The target is prefoldin subunit 1 from Micromonas.

Target sequence: MAASEESDAMKQFKELQSKYIETTQRNKRLKDIVLKSKQDIHRAALTGTELSNLPEDIPCYEPVGRSFIREPVATIMSKLQDTVKKAGEEIEKAEGQSVHLQKVLNETETNIRELLAANPGLQEELMKNGYVQ

Starting nanobody, numbered sequentially along the chain: EVQLVESGGGLVQPGGSLRLSCAASGFTVYDYYMSWVRQAPGKGLEWVSYIPEKTDTTNYADSVKGRFTISRDNSKNTLYLQMNSLRAEDTASYYCARLEDIVTGRYVWGQGTLVTVSS

Predicted complex (target, then binder):
Amino acid sequence: MAASEESDAMKQFKELQSKYIETTQRNKRLKDIVLKSKQDIHRAALTGTELSNLPEDIPCYEPVGRSFIREPVATIMSKLQDTVKKAGEEIEKAEGQSVHLQKVLNETETNIRELLAANPGLQEELMKNGYVQ
Amino acid sequence: EVQLVESGGGLVQPGGSLRLSCAASGFTVYDYYMSWVRQAPGKGLEWVSYIPEKTDTTNYADSVKGRFTISRDNSKNTLYLQMNSLRAEDTASYYCARLEDIVTGRYVWGQGTLVTVSS
Repeated sequence: MAASEESDAMKQFKELQSKYIETTQRNKRLKDIVLKSKQDIHRAALTGTELSNLPEDIPCYEPVGRSFIREPVATIMSKLQDTVKKAGEEIEKAEGQSVHLQKVLNETETNIRELLAANPGLQEELMKNGYVQ
Repeated sequence: EVQLVESGGGLVQPGGSLRLSCAASGFTVYDYYMSWVRQAPGKGLEWVSYIPEKTDTTNYADSVKGRFTISRDNSKNTLYLQMNSLRAEDTASYYCARLEDIVTGRYVWGQGTLVTVSS
């Protein structure tokens, strides 16, 4: 045999392990999105408070690419409100996806436990192939 | 905090018997997938027996079936390996192991107890 003869149980284990690792990484990325979006909301709220204390006719500048353009305070406040709304929607979407991914992780771990319980020979294969730490 | 301490190893003649003990602290043995694993001199690890969490179901490697018995005593929080009809090829360091992370295959290991089967 050019490669070691893998049992069907070992193939299933590798598929489940890969699924678990990939899903964990996806869930971590979703949690990072939530954190960043919460930071965006906080920053927008602080900026909005500072702008509300300024005279209406104060020139304000908004970045456009590598440059700035002059904008009314009311336009900047409206854009901050849009930022908060969009970040809130992003948080809801990411948290819903994360709940689903956590269920997938729990199911995958259960499937691995059942596979090990049903296949004593798999434990021996895992030992021989360095899957035990 | 979590500890596994094996004992009961020693020198025994072929055909003899030994009982290995694994005293556990920091966790309840019944709640975990527990294993006995051995390593013969100069060889790799070989699983011997395991008992899944919250069951009385026992599992054995073909090389020890009918000769070895895994059990646990929940009142003493201790895992046992009764070894009968010992052979020279059973000579190894025997480790008690608790499954920690089923996905990565990480276990908590004891320090091992040496069993030498020699005439």

All structures and binding outcomes here are computed predictions, and none comes from an experiment.

## Variant 1: Y33→S

Y33→S replaces an aromatic ring in CDR1 with a small polar side chain. The parent, meaning the best design so far, is the starting nanobody, whose placement on the target is too uncertain to assign contacts. The variant is inferior by the score. Its own placement is also uncertain, so no specific interaction explains the decline.

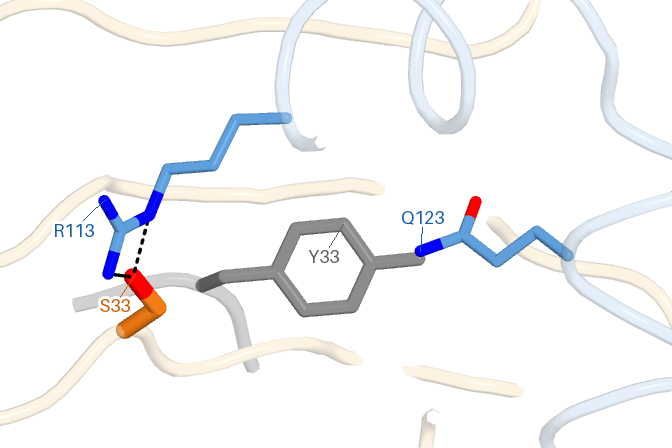
Y33→S with target R113 and Q123, showing the old side chain in gray, the new one in orange and target residues in blue. Dashes in these pictures mark polar contacts in a single prediction; a bond that most other predictions lack is treated as absent in the text.

## Variant 2: V103→T

In CDR3, V103→T swaps a methyl group for a hydroxyl on a residue with no known partner. The substitution is expected to hurt. No reliable pose emerges, so a preference for a nonpolar side chain here is only a guess.

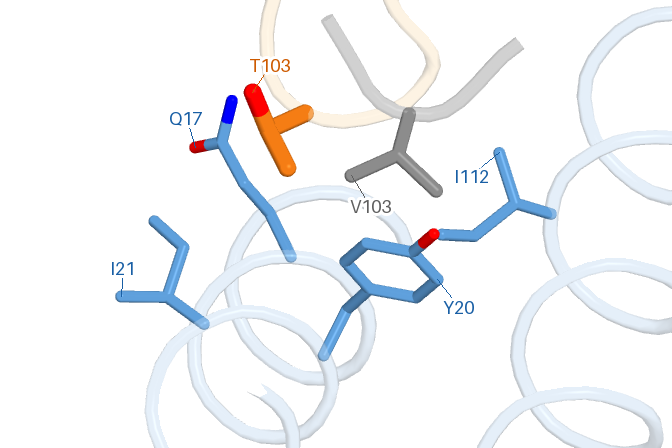
V103→T with target Q17, Y20, I21 and I112.

## Variant 3: Y33→F

Y33→F keeps the CDR1 ring and removes its hydroxyl. The score is essentially unchanged, and the parent stays. The pose remains unresolved, but the contrast with serine suggests that the ring matters more than the hydroxyl in this background.

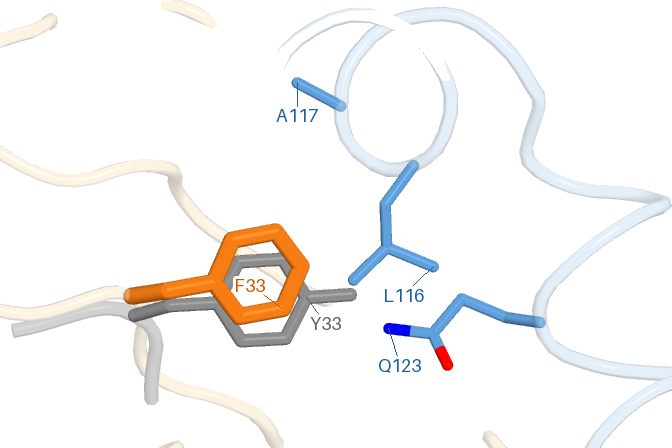
Y33→F beside target L116, A117 and Q123.

## Variant 4: Y33→N and Y107→L

Y33→N puts an amide in CDR1, while Y107→L puts an aliphatic side chain in CDR3. Neither tyrosine has assignable contacts. The pair underperforms in silico. There is still no dependable pose, and the cost cannot be divided between the substitutions.

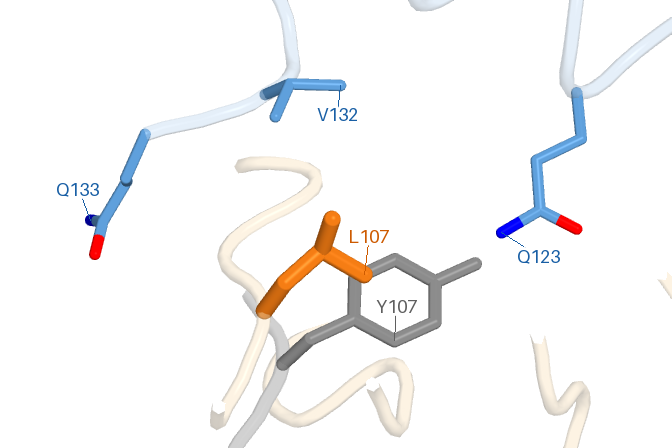
Y107→L with target Q123, V132 and Q133.

## Variant 5: Y33→F and V103→K

Y33→F returns alongside V103→K, which adds a long, positively charged side chain to CDR3. Together they are predicted to weaken binding. Phenylalanine alone is neutral, making lysine the likelier cause, although the complex is too uncertain to show why.

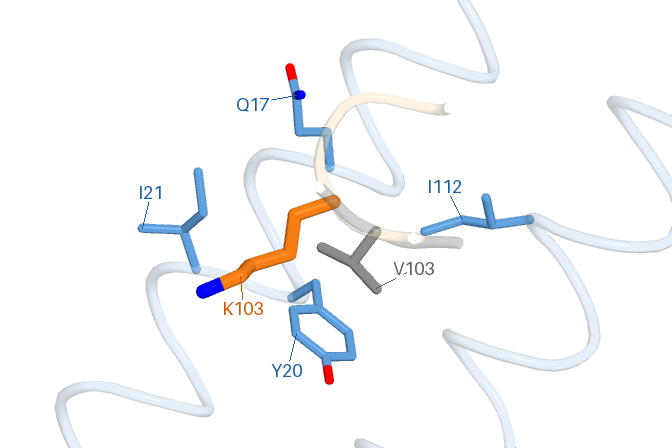
V103→K with target Q17, Y20, I21 and I112.

## Variant 6: Y50→K and Y107→L

Y50→K in CDR2 and Y107→L in CDR3 each remove an aromatic ring whose partners are unknown. The combination is inferior by the score. It yields no trustworthy contacts to explain the result.

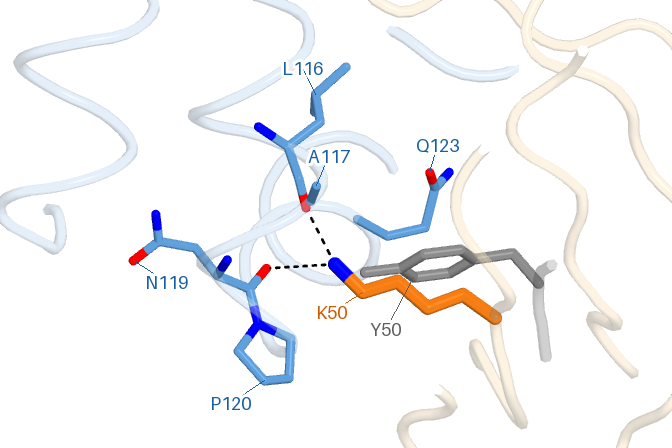
Y50→K with target L116, A117, N119, P120 and Q123.

## Variant 7: Y50→K

Y50→K now appears alone, exchanging the CDR2 ring for a flexible chain ending in an amine. It is expected to hurt, and the starting design remains the parent. The pose is still undefined, but lysine here evidently carries a cost without any change at binder position 107.

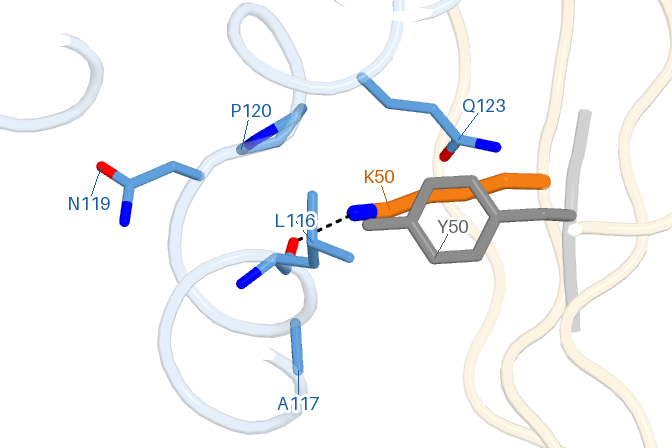
The single substitution Y50→K with target L116, A117, N119, P120 and Q123.

## Variant 8: V103→T and T104→Y

V103→T and T104→Y add polarity and bulk at neighboring CDR3 positions with no established contacts. The variant underperforms in silico and finds no reliable placement. Since V103→T is unfavorable alone, the tyrosine's own effect is unclear.

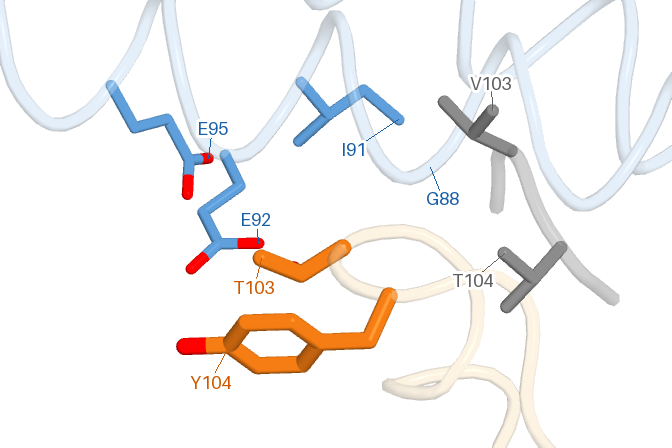
V103→T and T104→Y with target G88, I91, E92 and E95, the old binder overlaid on the new pose.

## Variant 9: G105→M

G105→M gives a flexible CDR3 glycine, so far without defined contacts, a long hydrophobic side chain. The modelled interface improves, and this variant becomes the parent.

The nanobody now adopts a well-defined pose. Its M105 nestles against target F13, L126 and V132, and its backbone hydrogen-bonds to that of target Q133, the last residue of the chain. Methionine probably anchors the loop in a hydrophobic patch that glycine cannot fill. Reduced backbone flexibility may also contribute.

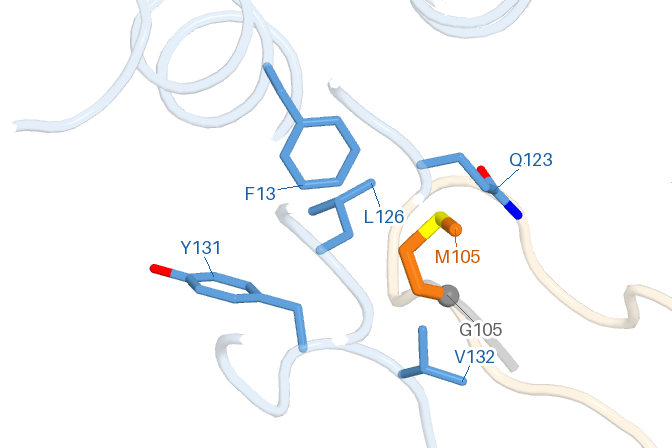
G105→M among target F13, Q123, L126, Y131 and V132.

## Variant 10: R106→M

R106→M removes the charge from a CDR3 residue that rests against target Q133. Predicted binding is about the same, and the substitution is not kept. Methionine only grazes that glutamine, suggesting that arginine's closer contact adds little.

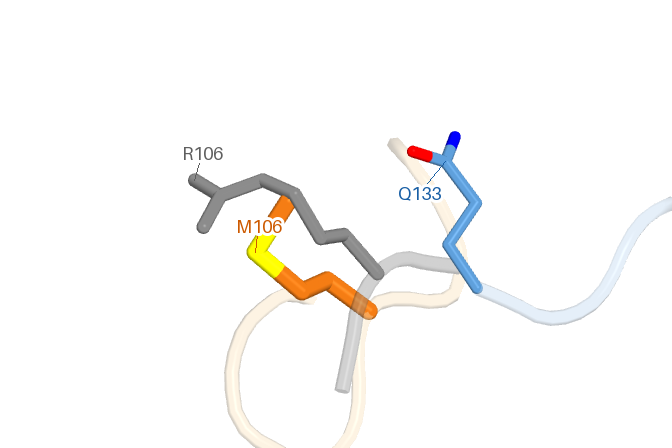
R106→M next to target Q133.

## Variant 11: Y50→I and Y107→T

Y50→I and Y107→T replace tyrosines with smaller, branched residues. In the parent, CDR2's Y50 just brushes target L116 and A117. CDR3's Y107 hydrogen-bonds to target Q123, lies against V132 and pairs backbone to backbone with Q133.

The variant is far inferior by the score, and its pose is no longer reliable. Losing the more extensive contacts of binder Y107 is a plausible cause, since threonine lacks tyrosine's reach, but neither substitution is tested alone.

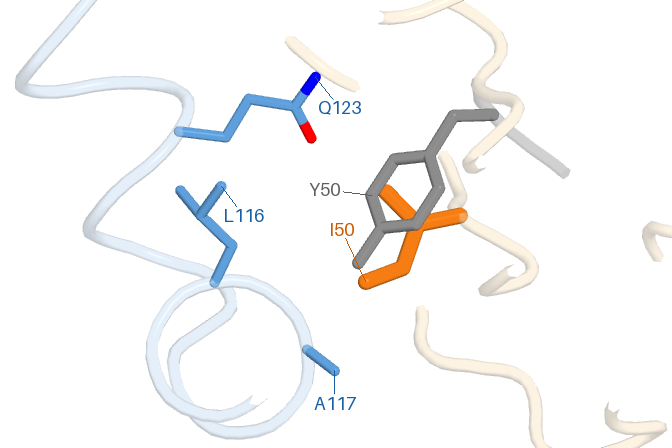
Y50→I with target L116, A117 and Q123.

## Variant 12: E53→W

E53→W places a large aromatic ring in CDR2, where glutamate forms a salt bridge with target R113. The substitution is predicted to strengthen binding and is carried forward.

Tryptophan lies against target R113 and L116. Its broad face can cover both arginine and leucine, which may be worth more than an exposed charge pair competing with water. Elsewhere, binder V103 gains contact with target I21, while framework W109 loses its packing against target V132.

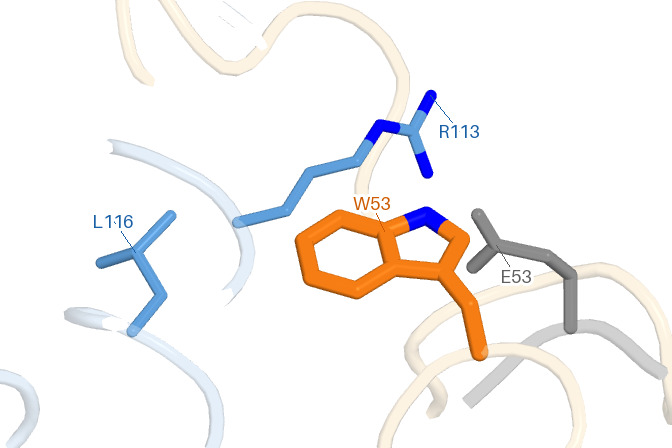
E53→W with target R113 and L116.

## Variant 13: Y50→R and I102→V

Y50→R in CDR2 comes with I102→V in CDR3. In the current parent, Y50 hydrogen-bonds to the backbone of target L116 and A117 and touches A117, P120 and Q123. Binder I102 sits against target E109, I112 and L116. The pair outperforms the parent in silico, and both substitutions are kept.

Binder R50 preserves the backbone hydrogen bonds and the packing with target A117 and P120, while binder V102 meets target I112, R113 and L116. Target Q123 gains packing from binder Y33 and hydrogen bonds from S35 and W47. Binder W47 loses contact with target M127, as does binder V103 with target I21.

Arginine may keep hold of the helix while leaving room for target Q123 to settle among other partners. The smaller valine could also permit that shift, so neither earns sole credit.

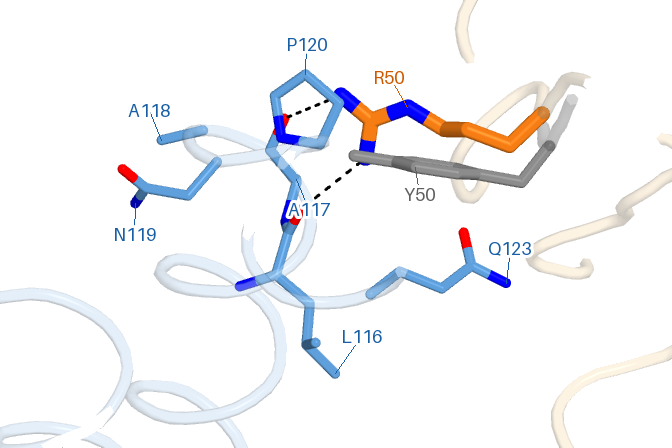
Y50→R with target L116, A117, A118, N119, P120 and Q123.

## Variant 14: T104→I

T104→I makes a CDR3 residue more hydrophobic where it only skims target Q17, Y131 and Q133. The modelled interface holds level, and the parent stays. Isoleucine touches the same residues just as lightly, so it probably buries little extra surface.

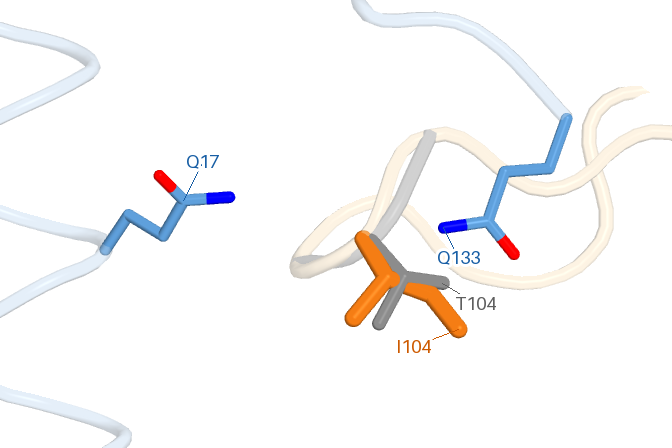
T104→I with target Q17 and Q133.

## Variant 15: Y33→N

Y33→N shortens a CDR1 residue that leans on target L116 and Q123 and hydrogen-bonds to the latter. The score shows no clear difference, so tyrosine is retained.

Asparagine keeps the hydrogen bond but gives up the packing. Binder R50 gains a hydrogen bond to target Q123, binder W53 reaches target A117, and framework W47 trades target Q123 for M127. These adjustments may offset the missing ring, which seems less important here than in the starting design.

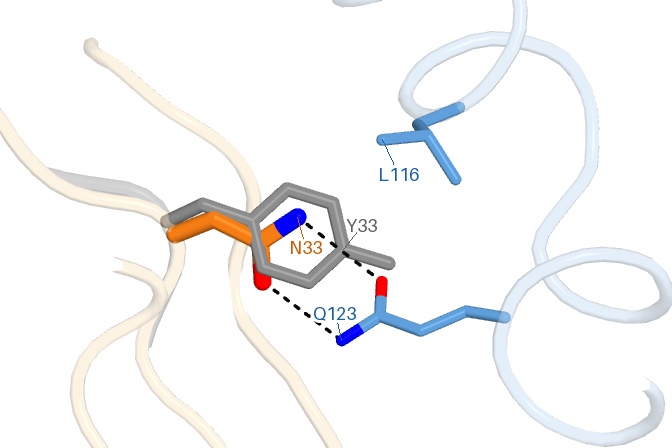
Y33→N beside target L116 and Q123.

## Variant 16: V102→I and M105→G

V102→I and M105→G restore the original CDR3. The parent's V102 contacts target I112, R113 and L116. Its M105 fits against target F13, L116, L126 and V132 and shares a backbone hydrogen bond with Q133.

The modelled interface deteriorates sharply, leaving no dependable pose. Isoleucine is compatible with a defined pose in earlier parents, whereas G105→M alone first produces one. Loss of the methionine is therefore the likely main cause, and the CDR2 substitutions do not make up for the reversal.

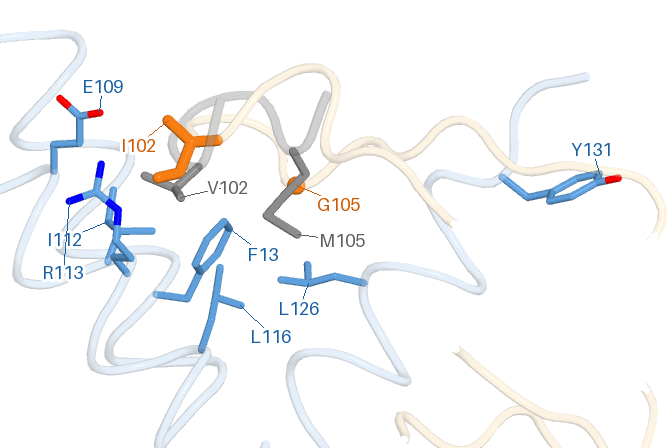
V102→I and M105→G with target F13, E109, I112, R113, L116, L126 and Y131.

## Variant 17: R50→P

R50→P replaces the CDR2 arginine that hydrogen-bonds to the backbone of target L116 and A117 and rests against A117 and P120. The change is predicted to weaken binding and is dropped.

Proline makes no lasting contact with the target. Binder S35 and W47 lose their hydrogen bonds to target Q123, and binder V37 leaves target M127. New packing of binder W47 with target M127 and V132, and of binder V102 with target E109, does not compensate. Proline is short and cannot donate a hydrogen bond, which probably explains the loss, and it may also distort the strand.

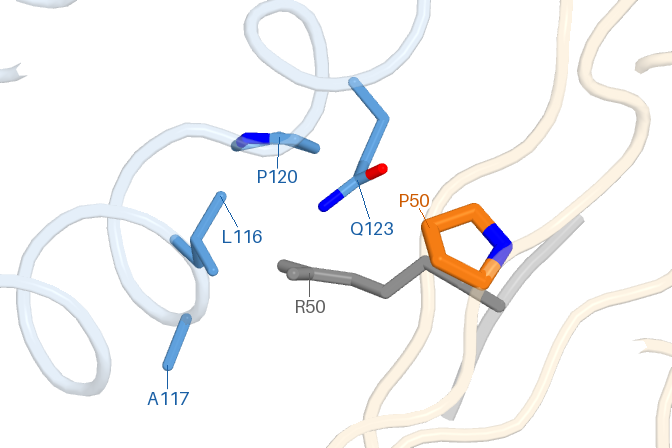
R50→P with target L116, A117, P120 and Q123.

## The final design and what the predictions favor

Variant 13 is the best design overall. It carries Y50→R, E53→W, I102→V and G105→M, is far superior to the start by the score, and has a confidently modelled interface.

Final sequence: EVQLVESGGGLVQPGGSLRLSCAASGFTVYDYYMSWVRQAPGKGLEWVSRIPWKTDTTNYADSVKGRFTISRDNSKNTLYLQMNSLRAEDTASYYCARLEDVVTMRYVWGQGTLVTVSS

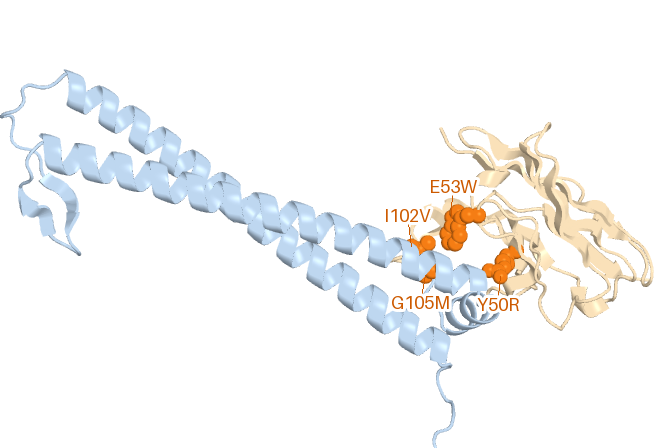
The final complex, with the target in pale blue, the binder in pale orange and side chains that differ from the start as orange spheres.

Above all, the predictions favor a hydrophobic anchor at binder position 105, where methionine meets target F13, L116, L126 and V132. Around it, binder M105, Y107 and W109 hydrogen-bond to the backbone of target Q133. Binder position 102 accommodates a branched aliphatic residue against target I112 and L116. Binder V103 lies against target Y20 and bonds through its backbone to Q17.

In CDR2, the models prefer tryptophan at position 53 to a salt-bridging glutamate. Position 50 appears to need a side chain that both packs against the target helix and donates hydrogen bonds to its backbone, as arginine and tyrosine do. Positive charge alone seems insufficient, since lysine is unfavorable in the starting background. Nearby, binder Y33, S35, W47 and Y107 supply hydrogen bonds to target Q123, while framework V37 and L45 offer hydrophobic surface to target M127.

Binder positions 33, 104 and 106 tolerate some change without a predicted gain. The predictions argue against glycine at 105, proline at 50, and replacing the tyrosines at 50 and 107 together. Serine at 33 and threonine or probably lysine at 103 are also disfavored, though that evidence comes only from designs without a settled pose.